Engineer: The surface in question spans a helix, strands and loops on L-dopachrome isomerase from Cyanophyceae, and the binder covering it is a nanobody.

The target sequence: MPLIKLQTPLKPEPAAVEALLKSLSAALAKQVGKLEAYVMTAFEGGIPMTFAGSGDPCCYVEIKIDTPTA

The starting nanobody: QVQLQESGGGLVQAGGSLTLSCAVSGLTGVLLAAGWFRQAPGKEREFVAAIAWFFGNTYYTDSVKGRFTISRDNAKNTVFLQMNSLKPEDTAVYYCAAITVRKGIRPLDKESYQYWGQGTQVTVSS

Modelled complex:
Amino acid sequence: MPLIKLQTPLKPEPAAVEALLKSLSAALAKQVGKLEAYVMTAFEGGIPMTFAGSGDPCCYVEIKIDTPTA
Amino acid sequence: QVQLQESGGGLVQAGGSLTLSCAVSGLTGVLLAAGWFRQAPGKEREFVAAIAWFFGNTYYTDSVKGRFTISRDNAKNTVFLQMNSLKPEDTAVYYCAAITVRKGIRPLDKESYQYWGQGTQVTVSS
Repeated sequence: MPLIKLQTPLKPEPAAVEALLKSLSAALAKQVGKLEAYVMTAFEGGIPMTFAGSGDPCCYVEIKIDTPTA
Repeated sequence: QVQLQESGGGLVQAGGSLTLSCAVSGLTGVLLAAGWFRQAPGKEREFVAAIAWFFGNTYYTDSVKGRFTISRDNAKNTVFLQMNSLKPEDTAVYYCAAITVRKGIRPLDKESYQYWGQGTQVTVSS
């Protein structure tokens, strides 16, 4: 199952998160050639994070894609 | 291919205003952030402003806070920079930049930006 998960210290409005996850779901399905029914997206916000030792705003994106059948 | 096209640069008197626009085309992925950077002669390209595309969070370098406003039109994939109370120190080539999906994203860091425009000159005369 294709999955995109995002993690960030930001605490955006729920509607903005929903819009992002829906856009990512559609884009991932198209890019990997799978039915959207098999795509998962997840968001985890408001968590402590650093990037390169910095507390500046950041986001981590994890992408898992099924092994190609060909 | 993703293309970023800046417009709106020019010559303006100190204290004046300009609005820069940047149209993002050819996007095959999801736009996560857009920003403006600037480069004065003999200096490194520096961060000016950024916007988190879906979340709307905005970030500014200290020297432009209260004077510059970044915004976007989601439907047109266009980012704007409203520059008010311009100073001669703002003279630079201004570059639009964008981030699509990638593992690590830091909107303030030029190394996170994957796509760049060709730049538009802003000249503020005293």

Analyst: That surface is largely hydrophobic. All structures and outcomes here are model predictions, plausible but unconfirmed by experiment. Numbering runs sequentially along each chain, not by an antibody scheme.

Engineer: The first candidate has F54Y, G104F and P107V. In CDR2, F54 lies against target helix residues A19, L20 and S23. In CDR3, G104 grazes target F51 and C59, and P107 rests on target P57.

Analyst: The combination is predicted to improve binding and becomes the baseline. Y54 adds a hydrogen bond to target S23, F104 packs against target F51 and Y60, and V107 keeps proline's contact. Binder V101 and K103 also reach target I4 and Y60, respectively. The added hydroxyl and ring plausibly both help.

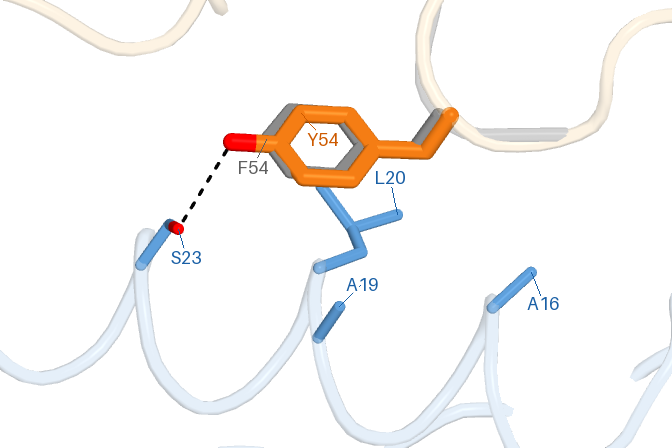
F54Y beside target A16, A19, L20 and S23, with the old side chain gray, the new one orange and target residues blue. Throughout, dashed lines are the polar contacts of just the one model drawn; the discussion ignores those that don't recur across predictions.

Engineer: What about R102S with I105L? R102 brushes target V61, while I105 packs on target C59 and hydrogen-bonds to it, backbone to backbone.

Analyst: The calculation disfavors them. Both positions keep their contacts, but binder V101, K103 and L108 lose theirs with target I4, Y60 and D56, suggesting that CDR3 shifts.

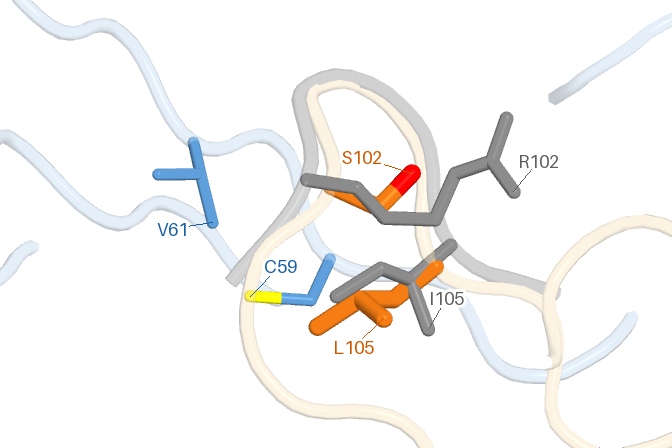
I105L and R102S with target C59 and V61.

Engineer: Y54V and R106H? Y54 holds the helix, and R106 lies against target F51.

Analyst: They are predicted to impair binding severely. No reliable pose emerges, so the cause is unclear, though valine cannot supply tyrosine's ring or hydroxyl.

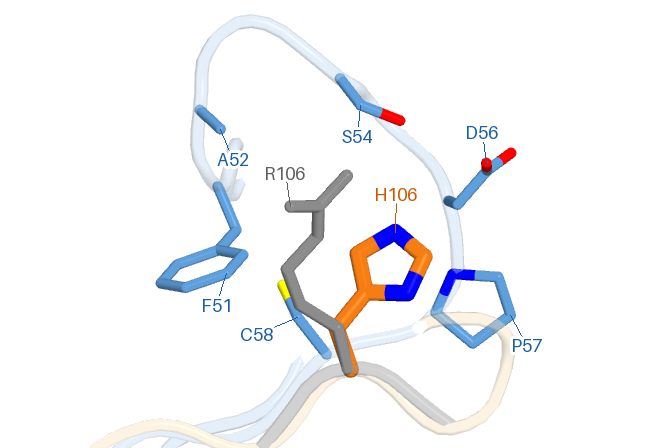
R106H near target F51, D56, P57 and C58.

Engineer: N57D, R102L and R106W? N57 touches target L10, R102 skims target V61, and R106 meets target F51.

Analyst: This candidate is disfavored. D57 keeps its contact, L102 reaches target L24 and I63, and W106 adds target C58. However, binder V101 leaves target I4, and K103 loses target Y60 and its backbone bond to target V61. The extra packing may cost strand pairing.

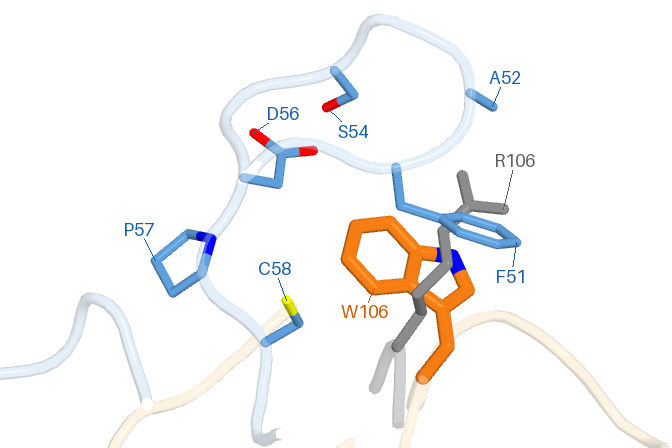
R106W near target F51, D56, P57 and C58.

Engineer: V30F, R102I and F104P? V30, in CDR1, sits on target S23 and L24, R102 skims target V61, and F104 covers target F51 and Y60.

Analyst: The calculation strongly disfavors them and cannot place the binder with confidence. Proline might distort the paired strand, or F30 might crowd the helix.

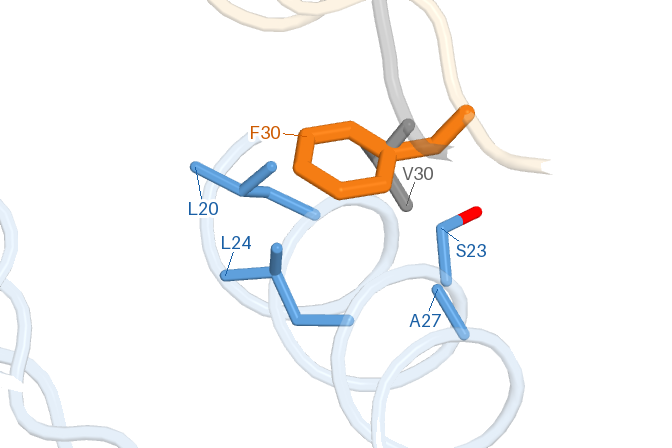
V30F beside target L20, S23, L24 and A27.

Engineer: L32G, K103P and I105F? L32 grazes target L20, while K103 and I105 make the backbone bonds to target V61 and C59.

Analyst: Predicted binding is greatly impaired, with no dependable pose. Proline lacks the amide hydrogen used in strand pairing, making K103P a suspect, though it isn't isolated.

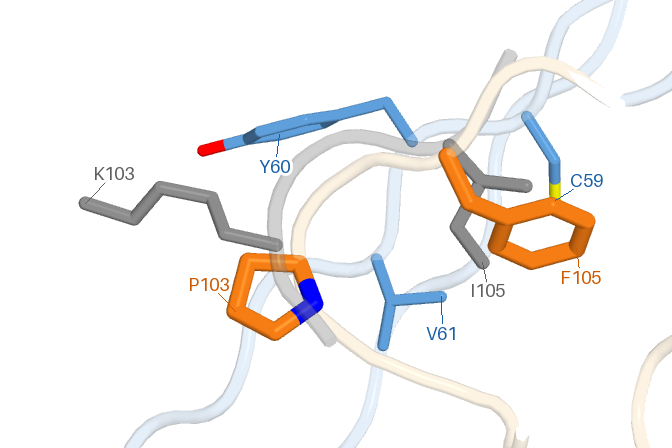
I105F and K103P with target C59, Y60 and V61.

Engineer: A33V with N57F? A33 has no consistent target contact, and N57 touches target L10.

Analyst: The calculation favors this pair, which becomes the baseline. F57 spreads across target L10, K11 and P12, and binder V107 gains a backbone bond to target P57. The ring probably suits that loop's nonpolar surface. V33 makes no steady contact but could act indirectly.

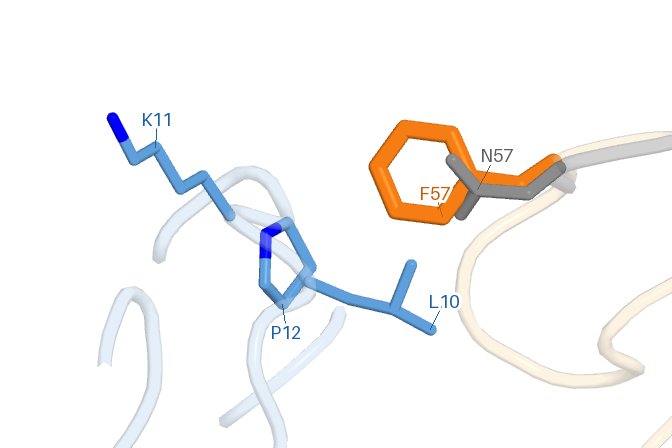
N57F against target L10, K11 and P12.

Engineer: K103R and E111R? K103 packs on target Y60 and pairs with target V61; E111 has no lasting contact.

Analyst: Predicted binding is essentially unchanged, so the baseline stays. R103 keeps both interactions, as might be expected of another long, positive side chain, and R111 remains unengaged.

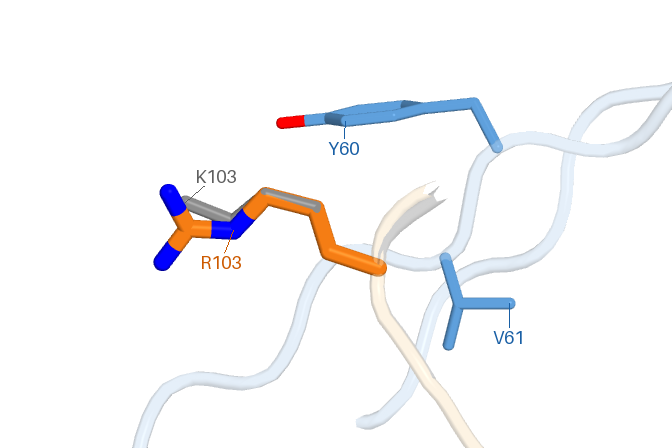
K103R with target Y60 and V61.

Engineer: F57L, V101F and L108N? F57 covers the target's L10 loop, V101 touches target I4, and L108 rests on target D56 and P57.

Analyst: These are strongly disfavored. F101 adds target V61 and I63, binder Y59 reaches target L10, and target D56 gains a hydrogen bond from N108 and a salt bridge from binder R106. But L57 retains only target L10, and target P57 loses both position 108's packing and V107's backbone bond. Those losses apparently outweigh the gains.

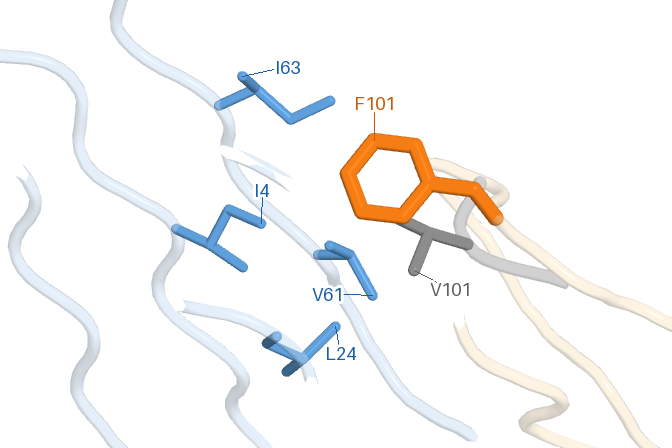
V101F among target I4, L24, V61 and I63.

Engineer: F55L and F104R? F55 nestles among target P12, A16, V17, L20 and F43; F104 lies on target F51 and Y60.

Analyst: The pair is predicted to impair binding sharply. L55 no longer reaches target V17 or L20, and R104 keeps the same neighbors. An underfilled pocket, a charge replacing a ring, or both could be responsible.

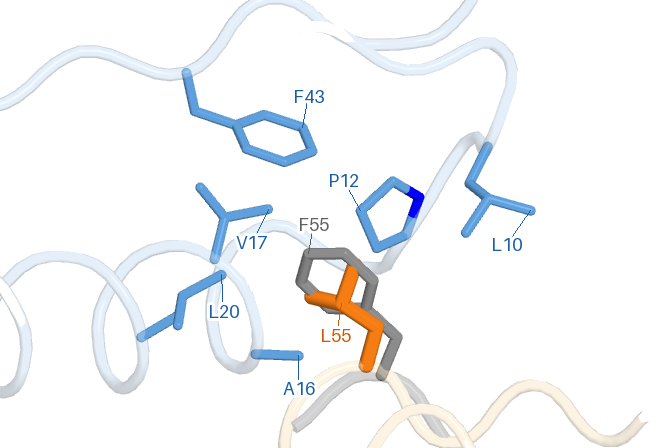
F55L among target P12, A16, V17, L20 and F43.

Engineer: Y54F with R102W? Y54 hydrogen-bonds to target S23, and R102 only skims target V61.

Analyst: The calculation heavily disfavors them. F54 keeps its packing but loses that bond. W102 contacts target L6, L20, V61 and I63, yet binder K103 and V107 lose their backbone bonds, and K103 leaves target Y60. As with leucine, filling this spot may pry CDR3 away.

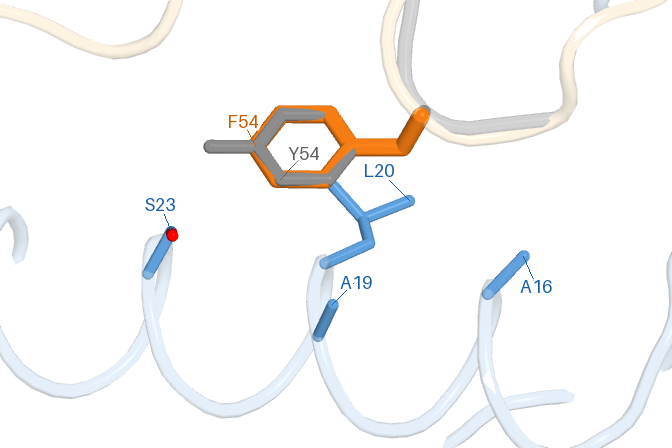
Y54F beside target A16, A19, L20 and S23.

Engineer: L32R, Y59R and V101I? The old residues graze target L20, rest on target P57 and touch target I4, respectively.

Analyst: They are disfavored by a wide margin. Without a trustworthy pose, I can only suspect that the new charges suit these nonpolar neighbors poorly.

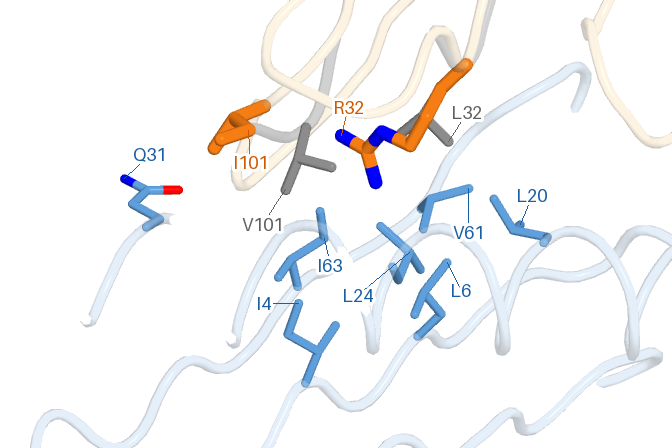
V101I and L32R near target I4, L20, L24, V61 and I63.

Engineer: Y54D and L108M? Y54 lies along the helix, and L108 on target D56 and P57.

Analyst: A large impairment of binding is predicted. D54 barely reaches target A16 and L20, and M108 keeps only target P57. Short, charged aspartate probably cannot replace the ring's coverage.

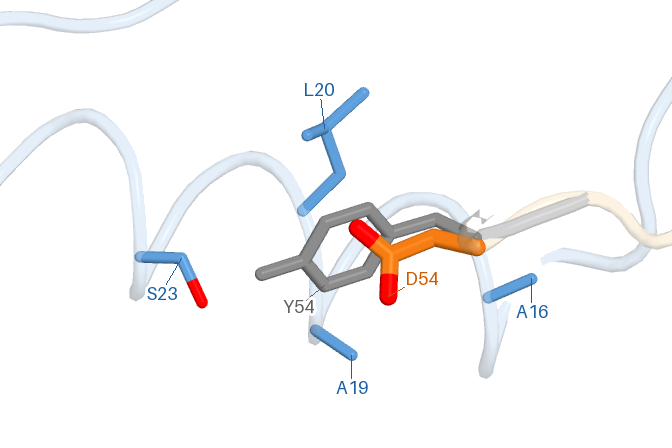
Y54D beside target A16, A19, L20 and S23.

Engineer: F57V and K103I? F57 spans target L10 to P12, and K103 meets target Y60 and V61.

Analyst: The calculation disfavors this candidate. I103 preserves lysine's interactions and binder F55 picks up target L10, but V57 touches only that leucine. Reduced loop coverage is a likely cause.

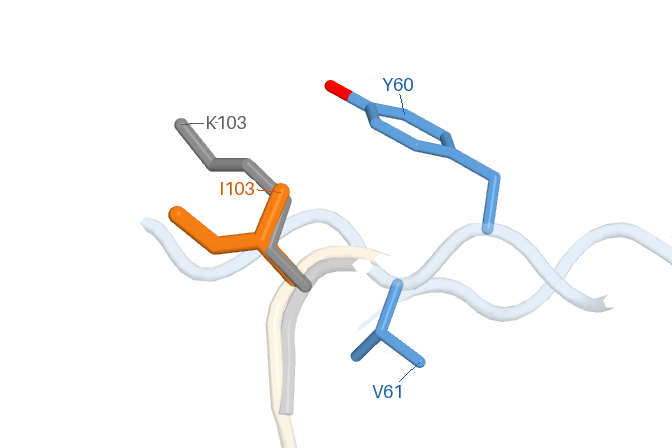
K103I with target Y60 and V61.

Engineer: F57H, I105N and R106L? F57 covers that same loop, I105 pairs with target C59, and R106 lies on target F51.

Analyst: They are predicted to impair binding considerably. H57 keeps target L10 and P12, N105 adds a hydrogen bond to target C59's backbone, L106 stays on target F51, and binder V101 gains target V61. The contacts explain little, though burying polar groups may be costly.

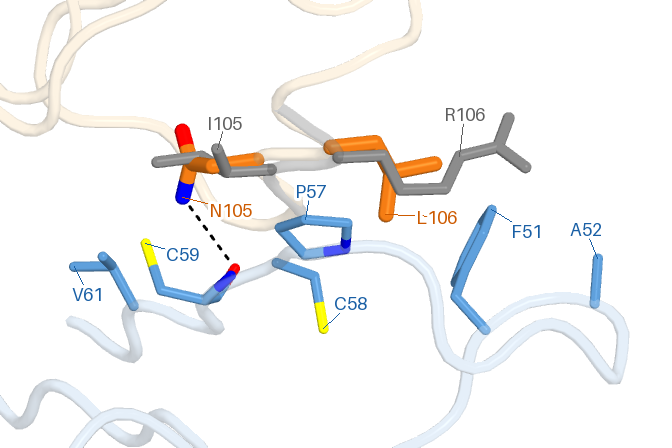
I105N and R106L with target F51, P57, C59 and V61.

Engineer: F57M, Y59F and K103R? F57 spans target L10 to P12, Y59 rests on target P57, and K103 meets target Y60 and V61.

Analyst: The trio is predicted to improve binding and is carried forward. M57 holds target L10 and P12, F59 bridges target L10 and P57, and R103 keeps lysine's contacts. K103R looked neutral alongside E111R, so the nonpolar CDR2 pair probably accounts for the gain.

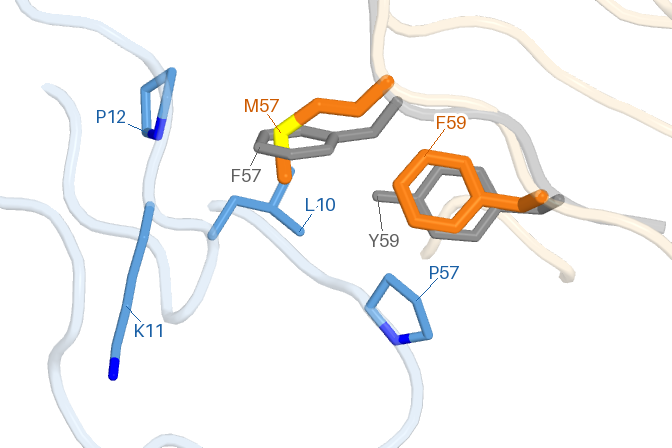
F57M and Y59F with target L10, K11, P12 and P57.

Engineer: Which design comes out best overall?

Analyst: That last one. It carries A33V, F54Y, N57M, Y59F, K103R, G104F and P107V, has a confidently modelled interface, and is strongly favored over the start.

Its sequence: QVQLQESGGGLVQAGGSLTLSCAVSGLTGVLLVAGWFRQAPGKEREFVAAIAWYFGMTFYTDSVKGRFTISRDNAKNTVFLQMNSLKPEDTAVYYCAAITVRRFIRVLDKESYQYWGQGTQVTVSS

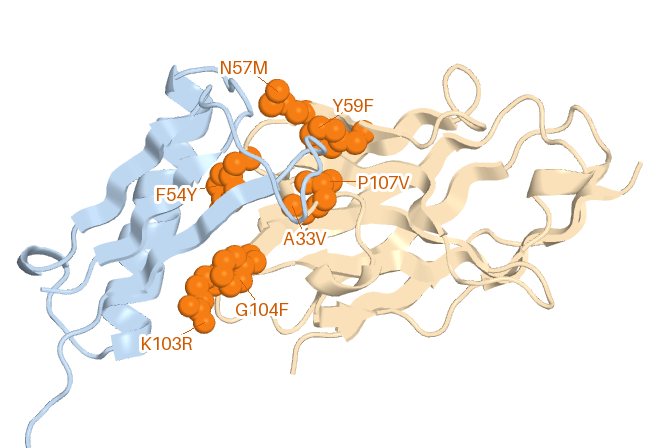
The final complex, with the target pale blue, the binder pale orange and side chains that differ from the start as orange spheres.

Engineer: So what does this target want from a binder?

Analyst: The predictions favor nonpolar coverage around a paired strand, though grouped changes leave individual contributions uncertain. Against the target helix, they favor binder V30, Y54 with its hydroxyl on target S23, and F55 filling the neighboring pocket. Position 57 does best with methionine or phenylalanine reaching both target L10 and P12, and F59 complements the methionine.

In CDR3, they favor backbone bonds from binder 103, 105 and 107 to target V61, C59 and P57. Lysine or arginine suits 103, supported by aromatic F104, long R106 and aliphatic V101, I105, V107 and L108.

They argue against proline at 103 or 104, smaller residues at 54 or 55, new charges on nonpolar patches, and hydrophobic bulk at 102 that gains packing at the expense of strand pairing.